# Mutating a nanobody against a bacterial DUF2442 domain-containing protein

Target sequence: MLHEIVRVSALPKYRLKIEFRDGVSGTIDLSGELYGEVFRPLRDEAFFRQVKVDEFGAVAWPNGADLAPDALYAEITGAALPRRQPEPGSQEGPAPRR

Starting nanobody (both chains numbered sequentially): QVQLVESGGGLVQAGGSLTLSCVASGRTSSIYGTGWFRQAPGKEREFVAAIRSDGDYTNYADSVKGRFTISRDDAKNTVYLQMNSLKPEETAVYYCAAKVLRGYLRFSQSPLYWGQGTQVTVSS

The predicted pose of the binder on its target:
């Protein structure tokens, strides 16, 4: 079943509070992951706080960085990650480091 | 690469109905969700409705709830927007957009691909 996020809140030290419609909630720590062109700008706390749930239900920042709800739900609950089909030819991995 | 083509726009009287279609082609298995946005002359583009590719998540702008319904037909790679009880202020170019999954880990950048738009005109 789809894991809908109803609220995302920016917390100090590059953390997010995530709340799901089914009552699951938890904290996600991004502090070790803000590298590369897409995620380095999130190191600016003012920019980090601009996080929102976008129109498609993803956690997103104005520069297009995003976090998938299914991945966040799996991390918070310890559940197996449901796979989404990546764009053909794509290599999965973290954002490029700088 | 994903290409989107909208159709179904046209002229309708206030209170009338239209169905918009958005046909996707290319790497459609990468689509995370598809939505509709609209832009009236002199205004910023605004969100109308979205549906995820798994079909369970839908989202509507408050201004269209109860009157518009988004749906999809996976066999045709098509997303529909049924618009009922149309109002003159809903005159706009309606754009289809698809959010494409670029990675399977939680941090990524998932671009939007846009169609060319279809004109909807609601007369008084």
């Amino acid at each position: 079943m789809l894991h809908e996020i109803v609220r995302v809140s920016a917390l100090p030290k590059y953390r997010l509070k995530i709340e799901f419609r089914d009552g699951v909630s938890g904290t996600i720590d991004l502090s070790g992951e803000l590298y590369g062109e897409v995620f380095r700008p999130l190191r600016d706390e003012a920019f980090f706080r601009q996080v929102k749930v976008d129109e498609f239900g993803a956690v997103a920042w104005p520069n297009g960085a995003d976090l998938a709800p299914d991945a966040l739900y799996a991390e918070i609950t310890g559940a197996a990650l449901p796979r989404r089909q990546p764009e053909p030819g794509s290599q999965e991995g973290p954002a490029p480091r700088r | 690469q994903v290409q989107l083509v909208e159709s179904g726009g046209g002229l309708v009287q206030a209170g009338g109905s239209l169905t918009l279609s958005c046909v996707a082609s290319g790497r459609t298995s990468s689509i995370y969700g598809t939505g509709w946005f609209r832009q009236a002359p002199g205004k910023e583009r605004e969100f109308v409705a979205a549906i995820r590719s798994d079909g369970d998540y839908t989202n509507y702008a408050d201004s269209v709830k109860g009157r518009f319904t988004i749906s999809r037909d996976d066999a045709k790679n098509t997303v529909y927007l049924q618009m009922n009880s149309l109002k003159p202020e809903e005159t706009a170019v309606y754009y289809c957009a698809a959010k494409v999954l670029r990675g399977y880990l939680r941090f990524s950048q998932s671009p939007l691909y846009w169609g060319q738009g279809t004109q909807v005109t609601v007369s008084s």

All structures and effects described here came from computational prediction, not from measurement.

## T34→L

The binder's T34, in CDR1, made only glancing contact with the target's F56. T34→L was likely a wash, and the starting sequence remained the working design. Leucine merely grazed F56 too, so its extra hydrophobic surface apparently went unused.

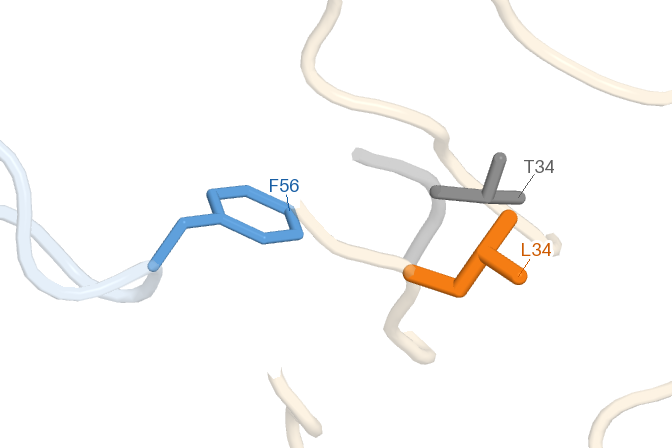
T34→L beside the target's F56, with the old side chain in gray, the new one in orange and target residues in blue. Here and below, any dashes link polar atoms that lie close in one sampled model; the text follows the consensus of the predictions, so the two can differ.

## D54→N

The binder's D54, in CDR2, rested against the target's L2. When D54→N was modeled, the complex was essentially unaffected, and the mutation was not kept. Asparagine made the same contact, suggesting that it did not depend on a negative charge.

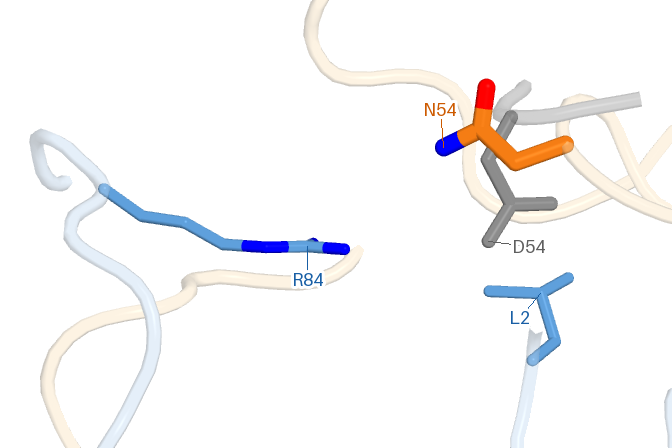
D54→N with the target's L2 and R84.

## G33→S, G103→Q, R106→N and L112→F

The binder's G33, in CDR1, brushed the target's F56. In CDR3, G103 brushed the target's E92 and L112 lay against F56, while R106 formed salt bridges with the target's E33 and E75 and a backbone hydrogen bond with A68.

With these mutations, the binder was predicted to bind less tightly, and they were discarded. The variant could not be placed reliably on the target. Asparagine cannot replace arginine's salt bridges, which is a plausible cause, although no mutation was tested separately.

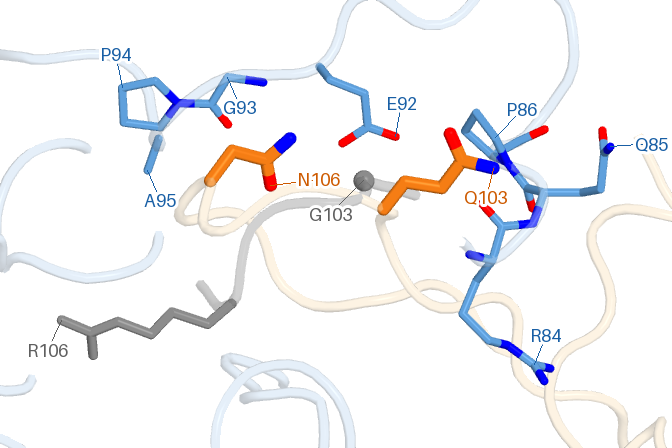
R106→N and G103→Q, overlaid on the earlier pose, with target residues including R84, E92 and P94.

## G103→R

The binder's G103, with no side chain, only skimmed the target's E92. G103→R was likely an improvement, and this variant became the working design. Arginine formed a salt bridge with D70 in a target helix, and the binder's L101 settled against the target's A68. A long, positive side chain probably suited this acidic surface.

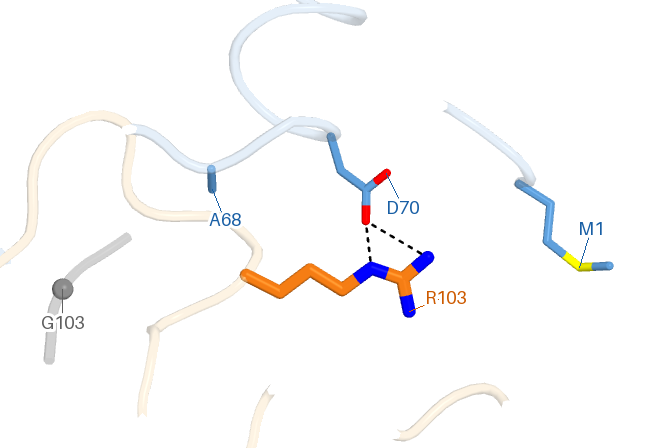
G103→R with the target's M1, A68 and D70, the old binder overlaid on the new pose.

## R102→V

The binder's R102, in CDR3, had begun in a salt bridge with the target's E87 but now only grazed A68 and Q91. When R102→V was modeled, the complex was about as stable as before, and arginine stayed. Valine kept a faint contact with the target's A68. Apparently this arginine had little left to contribute.

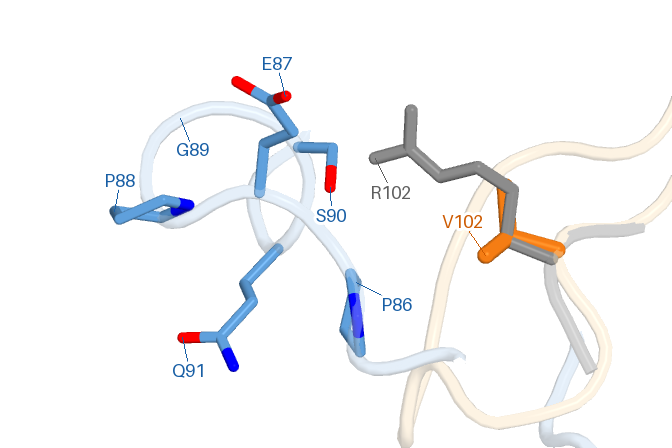
R102→V with the target's stretch from P86 to Q91.

## Y57→F

The binder's Y57, in CDR2, lay against the target's E4, F56 and G57. With Y57→F, the binder appeared in the model to bind about as tightly, and the working design was unchanged. Phenylalanine preserved these contacts, and the binder's R103 gained a hydrogen bond to the backbone of the target's M1. The ring evidently sufficed without its hydroxyl.

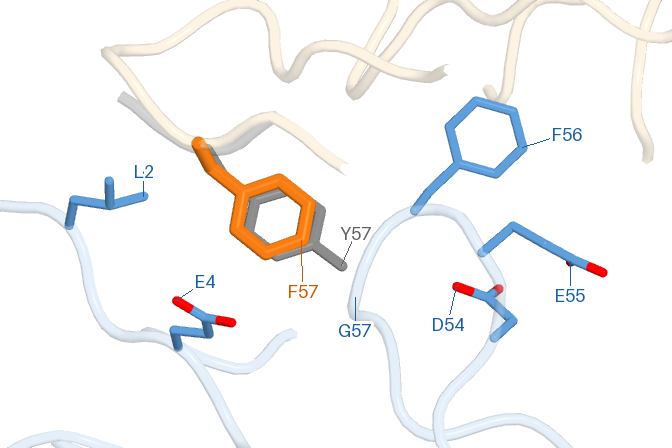
Y57→F with target residues including L2, E4, F56 and G57.

## R27→L

The binder's R27, in CDR1, lightly touched the target's P88. R27→L likely made little difference and was not adopted. Leucine found no lasting contact, consistent with a position at the margin of the interface.

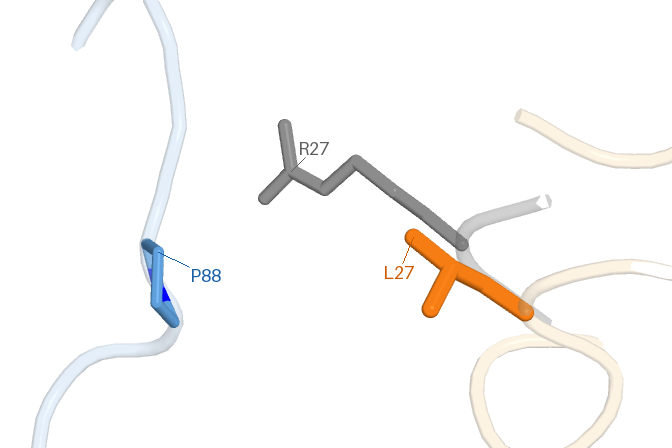
R27→L near the target's P88.

## G33→P, D56→N, L105→P and P111→N

Of these binder residues, G33 grazed the target's F56, D56 in CDR2 grazed M1 and L2, and L105 in CDR3 grazed A68 and E87. P111, also in CDR3, had no consistent partner.

When the mutations were modeled together, the complex was destabilized, and they were dropped. The binder shifted. Its P33 pressed against the target's F56 and R106 hydrogen-bonded to the backbone of D29, but Y32 and L101 lost their packing against the target's P69 and A68. N56 retained the light contacts, while P105 and N111 made no steady ones. Adding and removing prolines may have reshaped the loops, though no single mutation could be blamed.

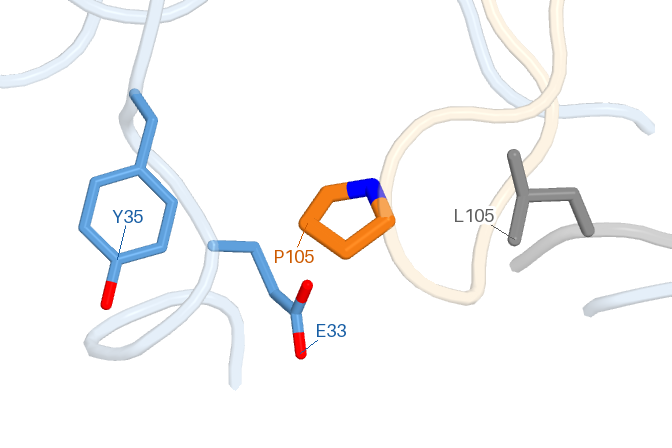
L105→P with the target's E33 and Y35, the old binder overlaid on the new pose.

## S108→I

The binder's S108, in CDR3, shared a backbone hydrogen bond with D66 on a target strand. With S108→I, the binder was expected to bind less tightly, so serine was retained. No dependable pose emerged. A larger, wholly nonpolar side chain may have been hard to accommodate where the backbones met.

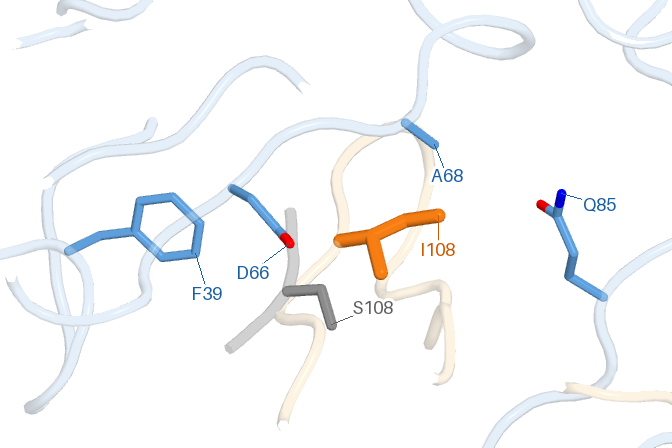
S108→I with the target's F39, D66, A68 and Q85.

## L105→Y

The binder's L105 only skirted the target's A68 and E87. L105→Y was likely neutral and was left out. Tyrosine brushed the target's A68, A71, R84 and E92 without packing firmly, which probably explained why the larger ring added nothing.

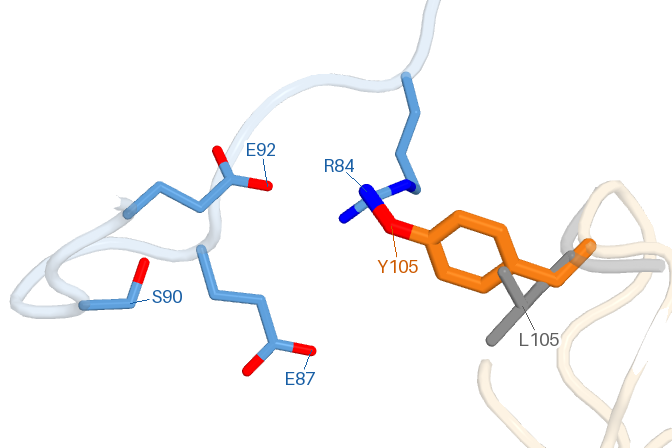
L105→Y with the target's R84, E87, S90 and E92.

## S108→T

This mutation again replaced the binder's S108, whose backbone bonded to that of the target's D66. When S108→T was modeled, the complex was largely unaffected, and the working design kept serine. Threonine preserved the bond and added packing against D66. Since threonine and isoleucine both branch near the backbone, isoleucine's difficulty more probably lay in its size or its lack of a hydroxyl.

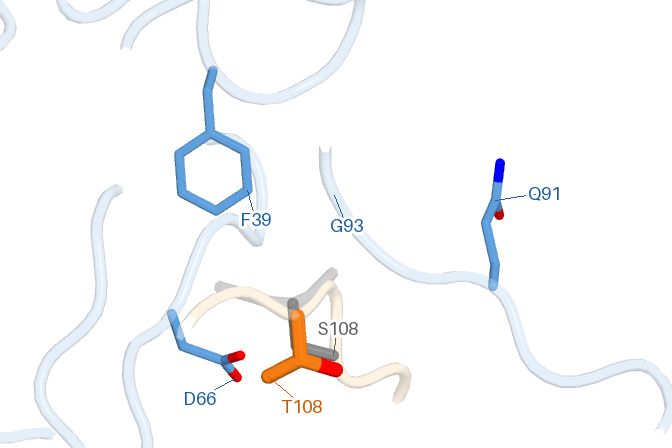
S108→T with the target's F39, D66, Q91 and G93.

## L105→G, F107→L, Q109→E and P111→T

All of these positions lay in the binder's CDR3. F107 sat against the target's L30, E33, F39 and L67, and Q109 against V38. L105 grazed the target's A68 and E87, while P111 made no steady contact.

With these mutations, the binder was predicted to bind far more tightly, and the variant became the working design. L107 kept the contacts with the target's E33, F39 and L67, E109 stayed on V38, and neither G105 nor T111 engaged the target consistently.

The pose also shifted. The binder's R52 gained a hydrogen bond to the backbone of the target's F56, L101 moved from A68 to D66, and Y104 came to rest on F39. The binder's Y32 and F37 lost their packing against the target's P69 and F56, respectively. Introducing glycine and removing proline may have let CDR3 seat itself better, but the gain could be credited only to the whole set.

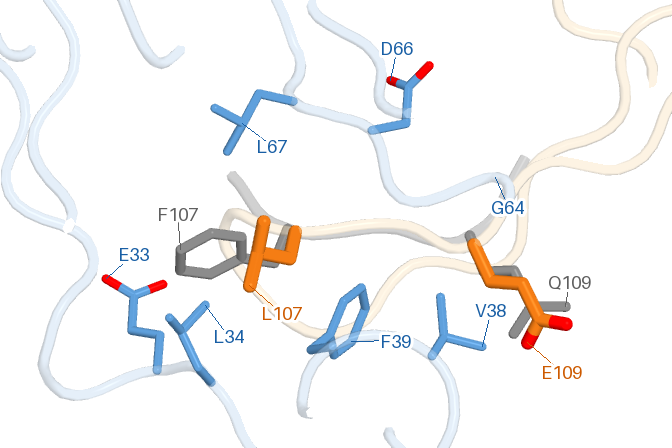
F107→L and Q109→E with target residues including E33, V38, F39 and L67.

## L107→Y

The binder's L107 nestled against the target's E33, F39 and L67. L107→Y was likely a setback, and leucine stayed. Tyrosine lost the L67 contact, and the binder's Y104 left the target's F39 for A95, although S108 gained packing against D66. Phenylalanine had occupied this position earlier, so the trouble may have been tyrosine's added length and polarity at a hydrophobic patch.

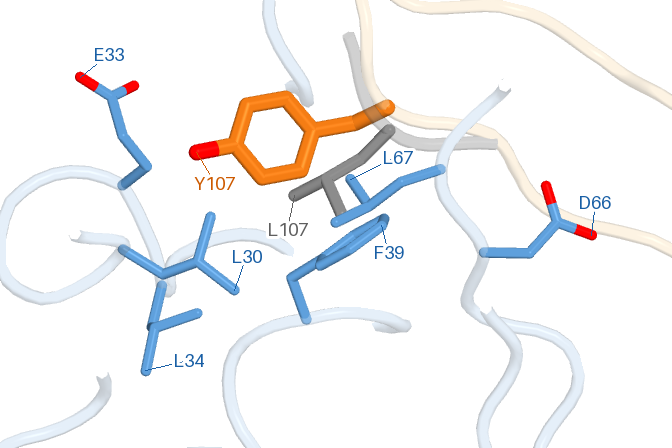
L107→Y with target residues including E33, F39 and L67.

## Y32→G

The binder's Y32, in CDR1, by now only brushed the target's F56, A58 and P69. When Y32→G was modeled, the complex was stabilized, and the mutation joined the working design. Glycine made no steady contact, so the contacts did not explain the gain. Removing a bulky, underused ring may have eased the fit of nearby loops.

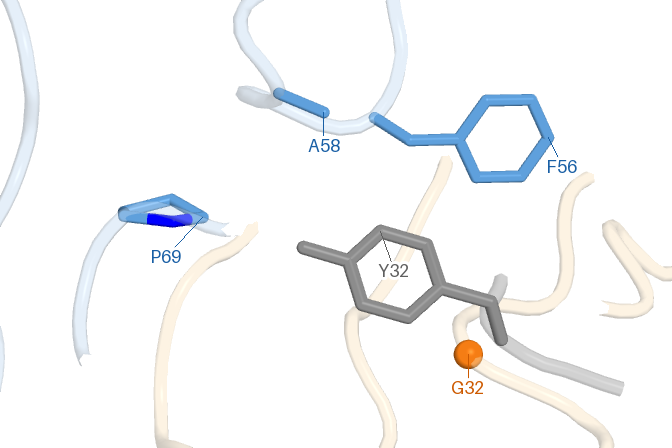
Y32→G with the target's F56, A58 and P69.

## L101→K

The binder's L101, in CDR3, leaned on the target's D66. With L101→K, the binder appeared in the model to bind less tightly, and the mutation was rejected. Lysine formed a salt bridge with D66 and the binder's S110 gained a hydrogen bond to it, but R52 lost its packing against the target's F56. The binder's K99 already paired with D66, so another positive charge may not have repaid the cost of shedding water.

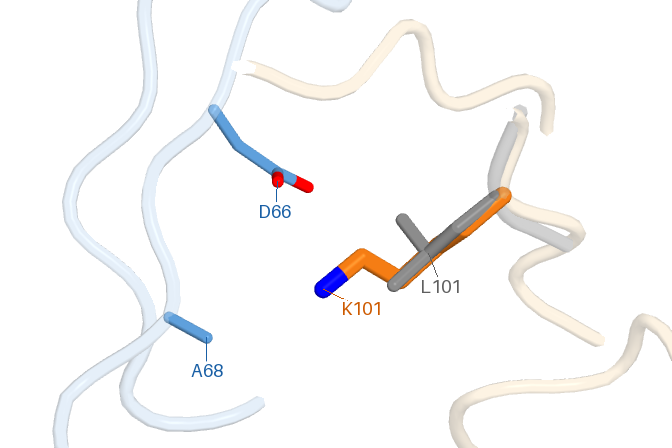
L101→K with the target's D66 and A68.

## G33→D, T34→A, D54→I and R106→K

The binder's G33 and T34 grazed the target's F56, and the binder's D54 lay near the like-charged target residue D70. The binder's R106 formed salt bridges with the target's E33 and E75 and a hydrogen bond to the backbone of D29.

Together, the mutations were likely detrimental, and none was kept. The binder's D33 lay against the target's F56, A34 still grazed it, and I54 met L2. K106 preserved arginine's polar contacts and added contacts with the target's A68 and L72. Elsewhere, the binder's F37 regained F56 and R103 paired with the target's E87, but L101 left D66 and R52's hydrogen bond moved from F56 to G57. Placing a carboxylate against an aromatic ring may have been costly, but the cause was not isolated.

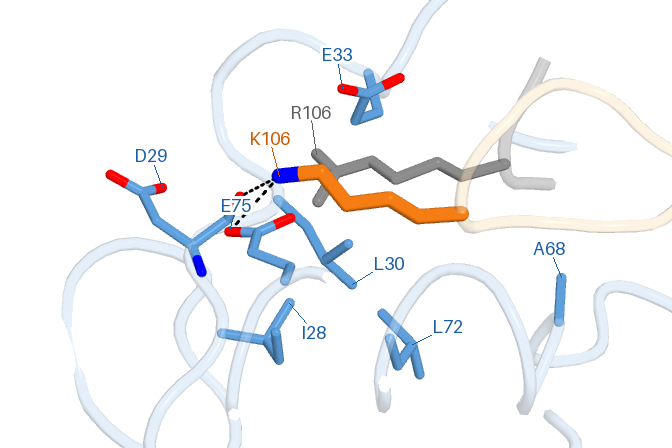
R106→K with target residues including D29, E33, A68, L72 and E75.

## L107→Y with G32 in place

The binder's L107 still contacted the target's E33, F39 and L67. When L107→Y was modeled in this background, the complex was destabilized, and leucine was retained. Tyrosine kept those contacts, reached the target's A95 and hydrogen-bonded to E33. However, the binder's R106 lost its packing against the target's E75, and Y104 again left F39. That repeated loss suggested that tyrosine disturbed its neighbors.

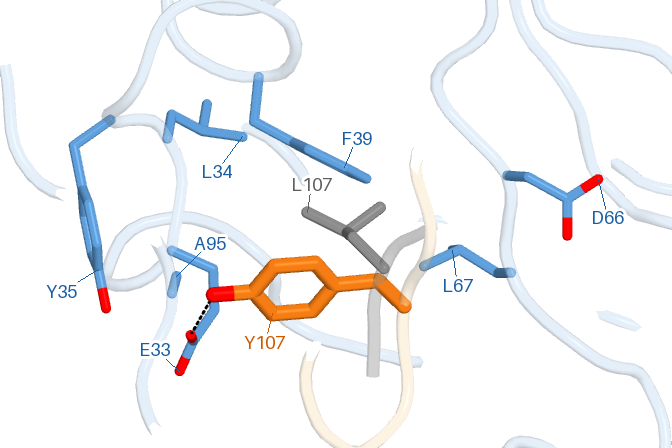
L107→Y with target residues including E33, F39, L67 and A95.

## N59→D

The binder's N59, in CDR2, hydrogen-bonded to the backbone of the target's E55. With N59→D, the binder was predicted to bind less tightly, and asparagine stayed. Aspartate lost the bond and only grazed E55, while the binder's Y104 picked up a contact with the target's P94. Aspartate's side chain cannot ordinarily donate a hydrogen bond, and its charge was probably unwelcome beside a glutamate.

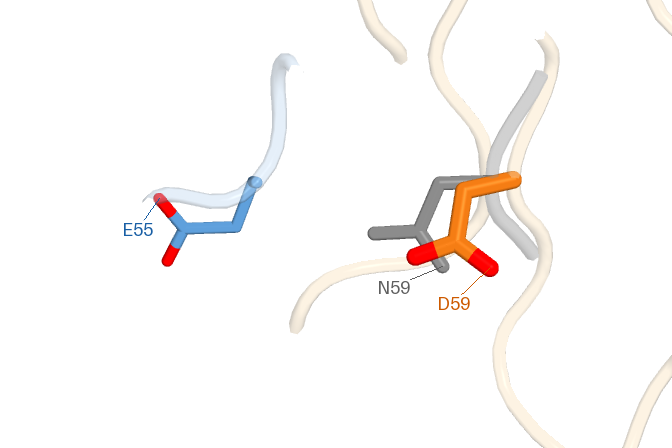
N59→D beside the target's E55.

## The final design and the target's preferences

The best design carried Y32→G, G103→R, L105→G, F107→L, Q109→E and P111→T. It had a confidently modeled interface and was predicted to bind far more tightly than the starting nanobody.

Final sequence: QVQLVESGGGLVQAGGSLTLSCVASGRTSSIGGTGWFRQAPGKEREFVAAIRSDGDYTNYADSVKGRFTISRDDAKNTVYLQMNSLKPEETAVYYCAAKVLRRYGRLSESTLYWGQGTQVTVSS

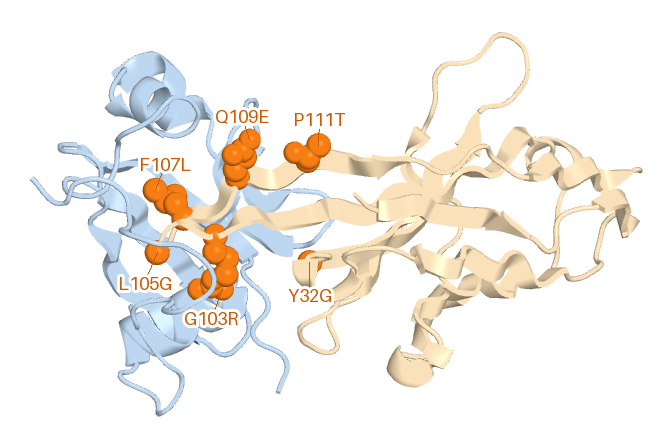
The final complex, with the target in pale blue, the binder in pale orange and side chains that differ from the start as orange spheres.

The predictions favored positive binder residues that reached separate acidic sites: K99 at the target's D54 and D66, and R106 at E33 and E75. Arginine at binder position 103 helped when introduced, although its salt bridge with the target's D70 did not persist in the final model.

Packing centered on two patches. The target's F56 was surrounded by the binder's A50, R52, K99, L112 and an aromatic ring at 57, while the target's F39 and L67 took L107, with Y104 also on F39. Hydrogen bonds to the target's backbone came from the binder's R52, N59, R106, S108 and S110. The models preferred serine or threonine at binder position 108, asparagine over aspartate at 59, and glycine over tyrosine at 32.

The predictions argued against tyrosine at binder position 107, isoleucine at 108, lysine at 101 and a negative charge facing the target's E55. Every combination that replaced the binder's G33 or R106 also fared worse, though neither was tested alone. Overall, the models favored side chains that left their neighbors' packing intact, even over those that offered a new salt bridge or hydrogen bond.